User: The target is ImmA, a zinc-dependent peptidase of the M78 family from Pseudoclavibacter, and the binder is a nanobody.

Target: MYDPYEHAQKLGLKIEEARIRTANALLIPEKNLILVRPKLPAVHRRATIAHEIVHFEKMDVGRAPWQEDRADRIAAKRLILPADVLRAERMYEHPELIARELGVPTKYLHAWRQAA

Starting binder: QVQLQESGGGLVQPGGSLRLSCTASESSFPIFNMGWYRQISGKERELVARIIIADGDADYSDSVKGRFTITRDNTKNTVYLQMNSLKRGDTAVYYCNARFVPRGQVQQIWGQGTQVTVSS

A model of the two together, with the target as the first chain:
């Protein structure tokens, strides 16, 4: 299973909590730092860290919509295994229940499906 | 210290194909992306293609989309650039680039460059 905290550690990225008004997380690449909004549920915290790691690896400057879409797609591919989707789809039809079974926010299930 | 060994350049007619390769030496620090940049004479070095080593996701400049493909072979620490439908405007020195994090700071290294010439 993909672990964004382990991945961040291997990349030398620090993770710290900070009050952020406009997003769940923010990458500060010159400080090798991901800031994460405090009190995020674990599912959302895990996913938003995976998203920011993609911005780091792509060396994204700014947050253009196409860059956000790319980060969501790549993060979804890391967070979600195809076999787990097949299993969850046999159990549930509603996307929110499928995403809950996968342990991801629903937006990442949608991103995963659009990239397939 | 990581070193990059490039190969595959040369002279080719318009419409032809070439394949560039770039092999990174063994390193105690994982490389997280690799790519190809080019310098057209009289211009600054520009991105051609880049690949994330972990999962192979690639980006291309608009000028090469649909014609060039970057791939990786992690067992050989090698990336390839397949260049199809080459145009005279693709003539340039092509540089391999790799990025890694040796002590918590991103560093990059460049190959020596390989000439690609597209001419009749």
């Amino acid at each position: 299973m993909y672990d964004p905290y382990e991945h961040a550690q291997k990349l030398g990225l620090k993770i710290e909590e900070a009050r952020i008004r406009t997003a769940n997380a923010l990458l500060i690449p010159e400080k090798n730092l991901i800031l994460v909004r405090p009190k995020l549920p674990a599912v959302h915290r895990r996913a938003t860290i995976a998203h920011e790691i993609v911005h780091f690896e792509k060396m994204d400057v700014g947050r253009a919509p196409w860059q956000e879409d790319r980060a969501d797609r790549i993060a979804a591919k890391r967070l979600i295994l195809p076999a787990d989707v097949l299993r969850a789809e046999r159990m549930y039809e509603h996307p929110e229940l499928i995403a809950r079974e996968l342990g991801v926010p629903t937006k990442y299930l949608h991103a995963w499906r659009q990239a397939a | 210290q990581v070193q990059l060994q490039e190969s595959g350049g040369g002279l080719v007619q318009p419409g032809g194909s070439l394949r560039l390769s770039c092999t990174a030496s063994e390193s105690s620090f994982p490389i997280f992306n690799m790519g190809w940049y080019r310098q057209i004479s009289g211009k600054e070095r520009e991105l051609v293609a880049r690949i994330i080593i972990a999962d192979g996701d690639a980006d291309y400049s608009d000028s090469v989309k649909g014609r060039f493909t970057i791939t990786r072979d992690n067992t050989k620490n090698t990336v390839y650039l397949q260049m199809n439908s080459l145009k005279r405007g693709d003539t340039a020195v092509y540089y391999c680039n790799a990025r890694f994090v040796p002590r918590g700071q991103v560093q990059q290294i460049w190959g020596q460059g390989t000439q690609v010439t597209v001419s009749s």

What is the site like?

Expert: It is mostly helical. Target K58, R70, R73 and R78 form a positive patch facing the binder's CDR2 loop, while target L11, F56 and M59 offer nonpolar surface to CDR1 and CDR3. All structures and outcomes here are computed, not measured. Numbering runs sequentially along each chain, without an antibody scheme.

User: Each mutant builds on the incumbent, the best binder so far. In which direction does D55→R/D59→Q/V101→D push binding?

Expert: Sharply downward, by prediction. Binder D55 and D59 start with salt bridges to the positive patch, and V101 rests against target L11. The mutant cannot be placed reliably. Losing the bridges or putting charge beside a leucine could each hurt.

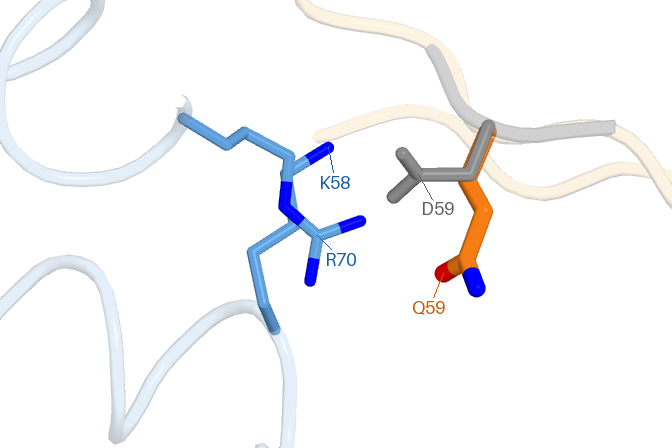
D59→Q overlaid on the incumbent's pose near target K58 and R70, with the old side chain gray, the new orange and target residues blue. The close-ups each come from a single predicted structure, whose polar contacts are dashed; only those that persist from model to model count as bonds in the text.

User: Suppose D59→R is introduced alone. What happens?

Expert: Binding is expected to weaken greatly. The aspartate pairs with target K58 and R70, whereas the arginine mutant has no dependable pose. Repulsion probably replaces attraction.

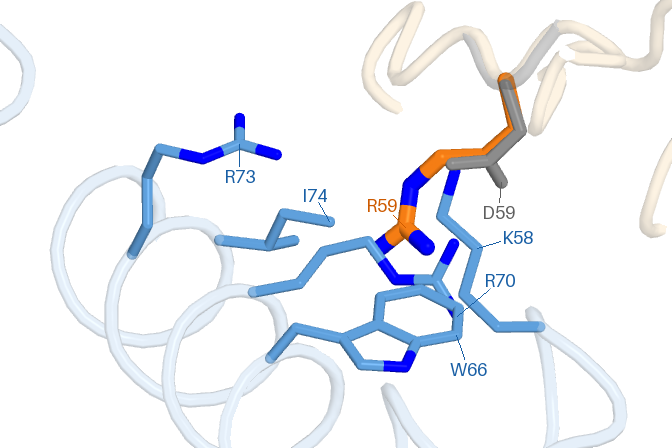
D59→R overlaid on the incumbent's pose, with target K58, R70 and R73.

User: Does N33→R weaken or strengthen binding?

Expert: It weakens predicted binding severely. Binder N33 hydrogen-bonds to the backbone of target E57. Arginine may be too long for that spot, or repelled by target K58, though no trustworthy pose shows which.

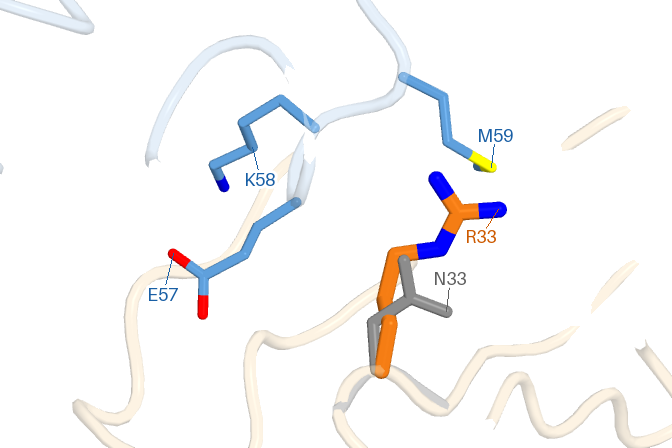
N33→R overlaid on the incumbent's pose, with target E57, K58 and M59.

User: Which way does I52→E/D57→E move binding?

Expert: Far downward in the model, leaving the pose uncertain. Binder I52 lies against target E57 and K58, and binder D57 bridges to target K58 and R73. An acid at 52 may repel target E57, and a longer one at 57 may fit less well.

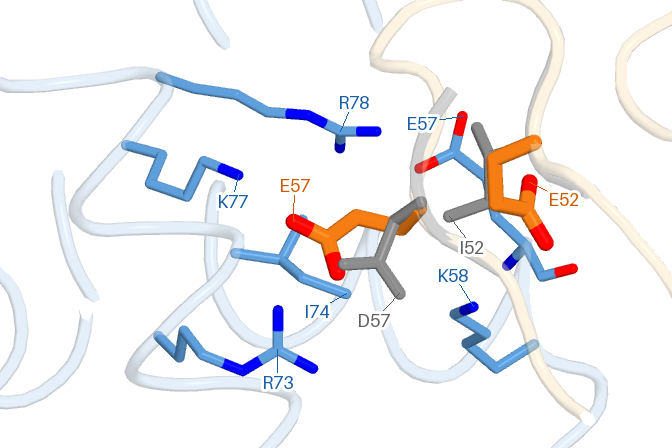
I52→E/D57→E overlaid on the incumbent's pose, with target E57, K58 and R73.

User: Suppose the binder takes N33→T/V101→T/Q107→T. What follows?

Expert: Much weaker predicted binding. Binder N33 and V101 touch target E57 and L11 respectively, while Q107 has no regular partner. With no reliable placement for the mutant, the contacts cannot single out a cause.

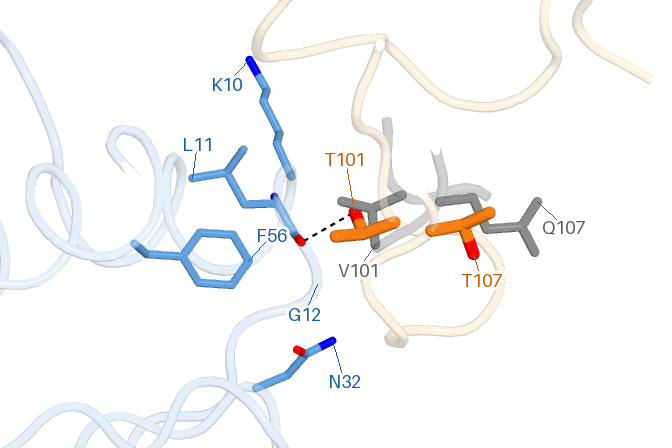
V101→T/Q107→T, with target L11, N32 and F56.

User: Does F32→H weaken or strengthen binding?

Expert: It weakens computed binding greatly. Binder F32 nestles against target L11, F56 and E57, and histidine yields no convincing pose. This spot seems to need the larger, less polar ring.

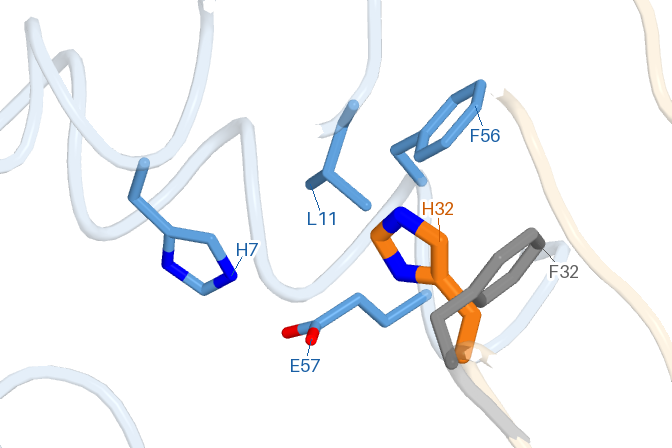
F32→H overlaid on the incumbent's pose, with target L11, F56 and E57.

User: In which direction does F32→Y/R99→I push binding?

Expert: Steeply downward, by prediction, with no settled pose. Tyrosine adds a hydroxyl to the ring beside target L11 and F56, and isoleucine may not reach target M59 as binder R99 does. Either could be responsible.

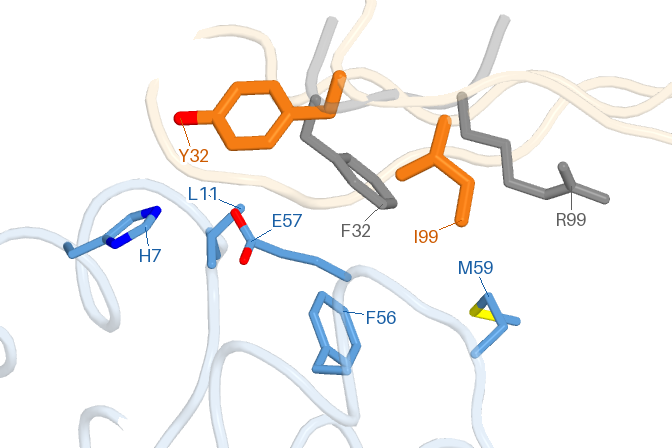
F32→Y/R99→I, with target L11, F56, E57 and M59.

User: Suppose R99→F/V101→T goes in. What happens?

Expert: Predicted binding improves, and this mutant replaces the starting binder as the incumbent. Binder F99 keeps arginine's contact with target M59, and aromatic rings generally suit methionine. Where valine simply leans on target L11, threonine hydrogen-bonds to its backbone. Neither swap can be credited separately.

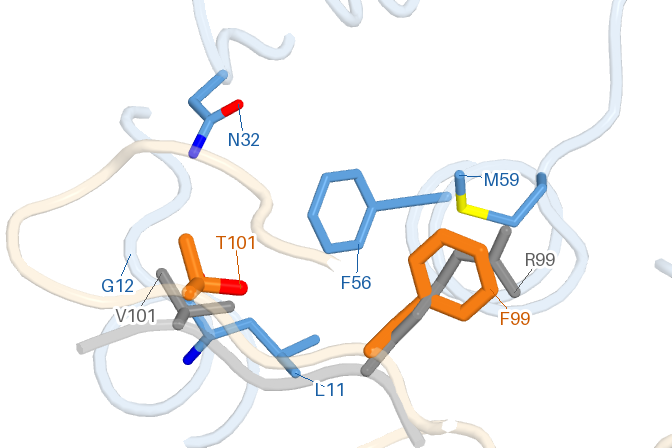
R99→F/V101→T, with target L11, G12 and M59.

User: Does Q107→G weaken or strengthen binding?

Expert: Neither; the prediction is about level. Glutamine and glycine both lack a lasting target contact here, so the side chain apparently matters little. The incumbent keeps Q107.

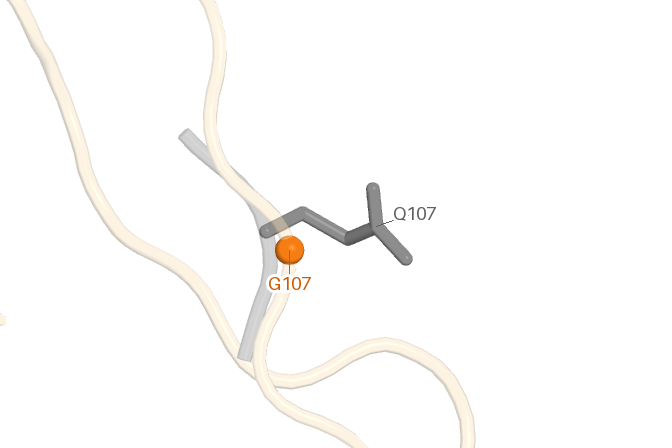
Q107→G, with no target residue near enough to draw.

User: Which way does T101→I push binding?

Expert: Far downward in the model. Isoleucine lacks threonine's hydroxyl for bonding to the backbone of target L11, and the mutant has no credible pose. Since valine fits here in the starting binder, extra bulk may also matter.

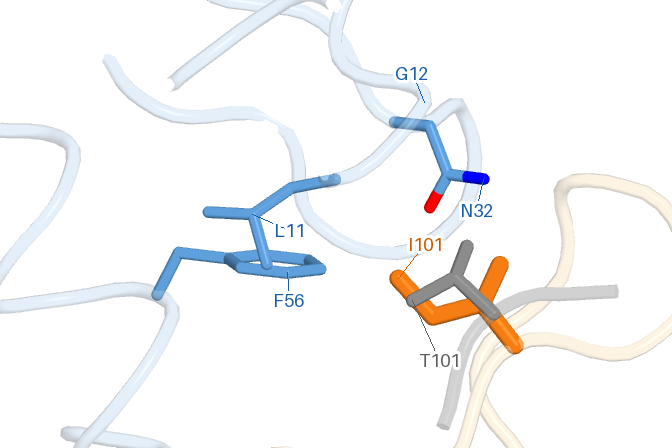
T101→I, with target L11, G12, N32 and F56.

User: Suppose A54→R is introduced. What happens to binding?

Expert: It is predicted to improve, and R54 joins the incumbent. Alanine only grazes target E57 and R78, while arginine reaches target Y2 and H7. That packing apparently outweighs the like charges now close together: binder R54 with target R78, and binder D55 with target E57.

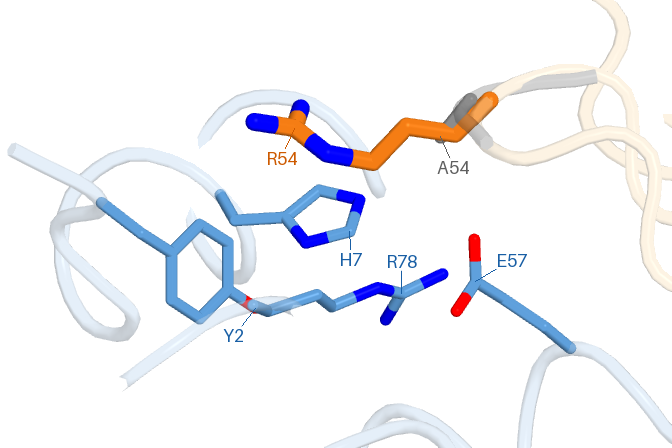
A54→R, with target Y2, H7, E57 and R78.

User: Does D55→G/D57→E/G104→M weaken or strengthen binding?

Expert: It weakens modelled binding drastically, and the pose is unresolved. Both binder aspartates pair with the positive patch, and the backbone of G104 bonds to target N32. Disturbing any of these could account for the drop.

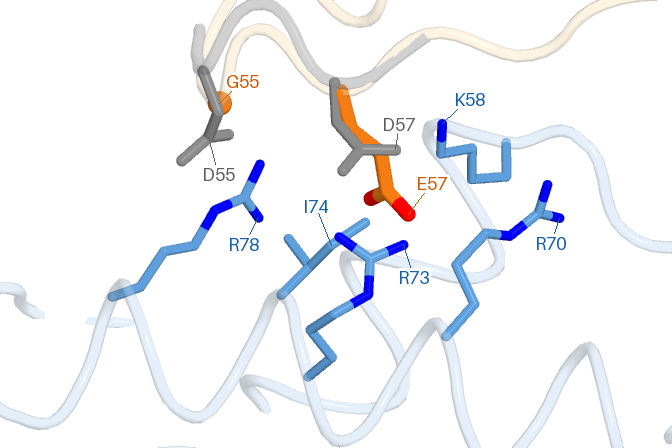
D55→G/D57→E overlaid on the incumbent's pose, with target K58, R73 and R78.

User: In which direction does F100→R push binding?

Expert: Nowhere much, by prediction, so the incumbent stands. Although its neighbors in CDR3 touch the target, position 100 makes no consistent contact as either residue.

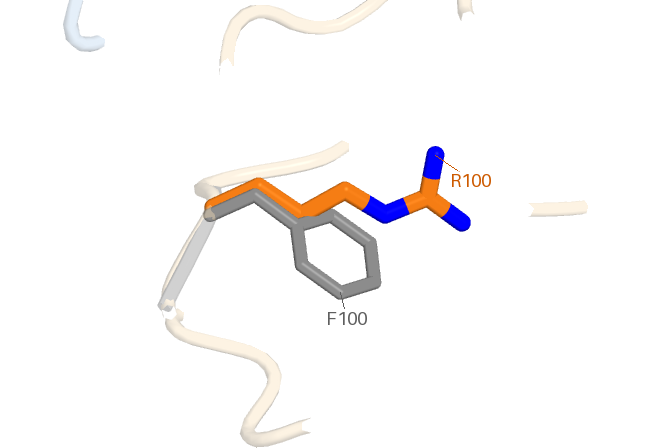
F100→R, with no target residue near enough to draw.

User: Suppose the binder takes P30→Y/N33→T/P102→L. What follows?

Expert: Stronger predicted binding, making this the incumbent. Binder P30 only brushes target K10, whereas Y30 lies against target K10 and L11. Binder T33 keeps the bond to target E57's backbone and adds contact with target M59. Position 102 stays unengaged. Elsewhere, binder R50 picks up a bond to target K58's backbone, and R54 loses touch with target H7. The added packing plausibly helps, but no swap is isolated, and N33→T also appears in an earlier, much poorer combination.

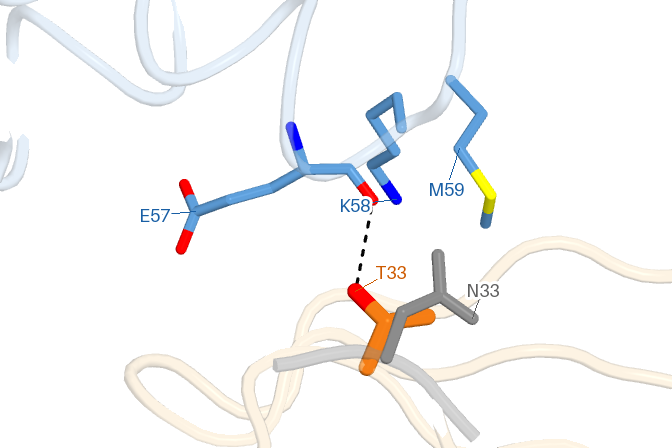
N33→T, with target E57, K58 and M59.

User: Does D57→E/G104→P weaken or strengthen binding?

Expert: It weakens predicted binding. The longer acid keeps its backbone bond to target K58 and its salt bridge to target R73, but its other bridge shifts from target K58 to K77. Binder P104 makes a backbone bond to target N32, which glycine now only skims. The shifted bridge or proline's rigidity may be the cost.

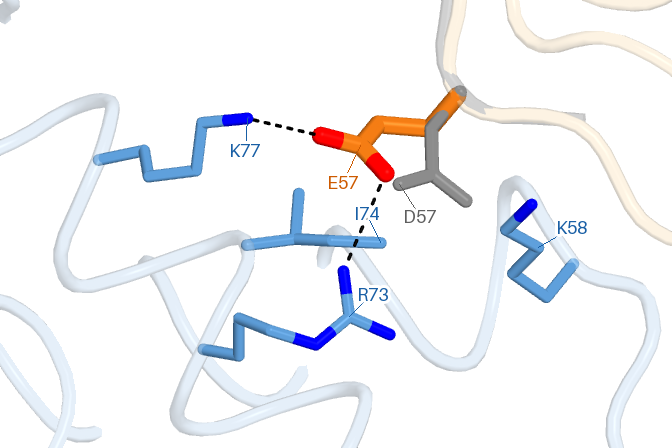
D57→E, with target K58, R73, I74 and K77.

User: Which way does R54→H/D55→W/G104→T move binding?

Expert: Far downward, as computed. Histidine loses arginine's contact with target Y2. Tryptophan spreads over target Y2, H7 and R78 but gives up the salt bridge to R78, and binder D57 loses its bridges too. Binder T104 gains a backbone bond to target N32. The new contacts seemingly cannot replace the charge pairing.

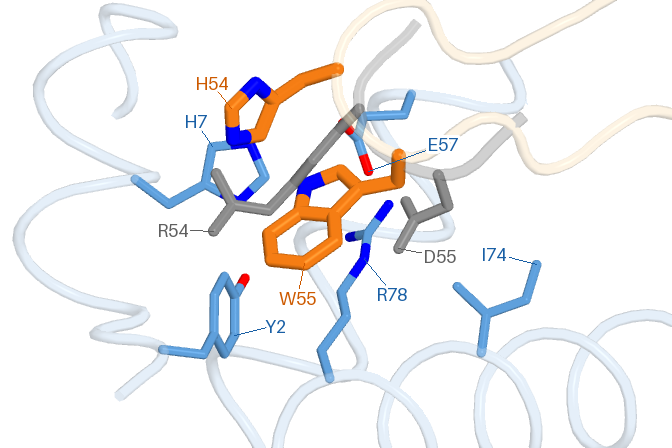
R54→H/D55→W, with target Y2, H7 and R78.

User: Suppose D59→S/F99→S/T101→I goes in. What happens?

Expert: Binding is expected to fall steeply, and no reliable pose emerges. The swaps remove the acid facing target K58 and R70, the ring on target M59 and the hydroxyl beside target L11. T101→I is already damaging alone, so the serines' share is unclear.

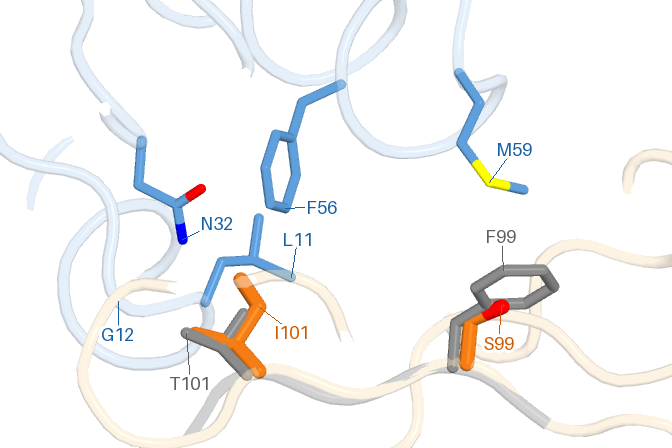
F99→S/T101→I overlaid on the incumbent's pose, with target L11, G12 and M59.

User: Which design is best overall?

Expert: The incumbent carrying P30→Y/N33→T/A54→R/R99→F/V101→T/P102→L. It is predicted to bind far better than the starting binder, with a confidently modelled interface.

Its sequence: QVQLQESGGGLVQPGGSLRLSCTASESSFYIFTMGWYRQISGKERELVARIIIRDGDADYSDSVKGRFTITRDNTKNTVYLQMNSLKRGDTAVYYCNAFFTLRGQVQQIWGQGTQVTVSS

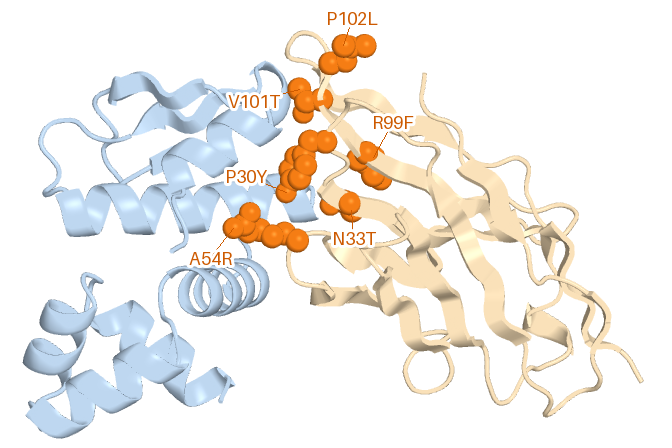
The whole final complex, with the target pale blue, the binder pale orange and side chains that differ from the start as orange spheres.

User: What does this target want from a binder?

Expert: The predictions favor aspartates at binder 55, 57 and 59, facing the positive patch, although only 59 is changed alone. Beside them, binder R50 and I52 hold the stretch around target K58, and a long arginine at 54 reaches target Y2.

On the nonpolar side, they favor phenylalanine at binder 32, against target L11 and F56, and a small hydrogen-bonding threonine at 101, with V106 also resting on target F56. Aromatic rings at binder 30 and 99 and threonine at 33 are supported only in combination. Binder 100 and 107 appear tolerant.

The predictions argue against arginine at binder 33 or 59, histidine at 32 and isoleucine at 101. Every mutant that removes or lengthens one of those CDR2 aspartates also fares worse, so the favored approach is to keep those salt bridges and add packing around them.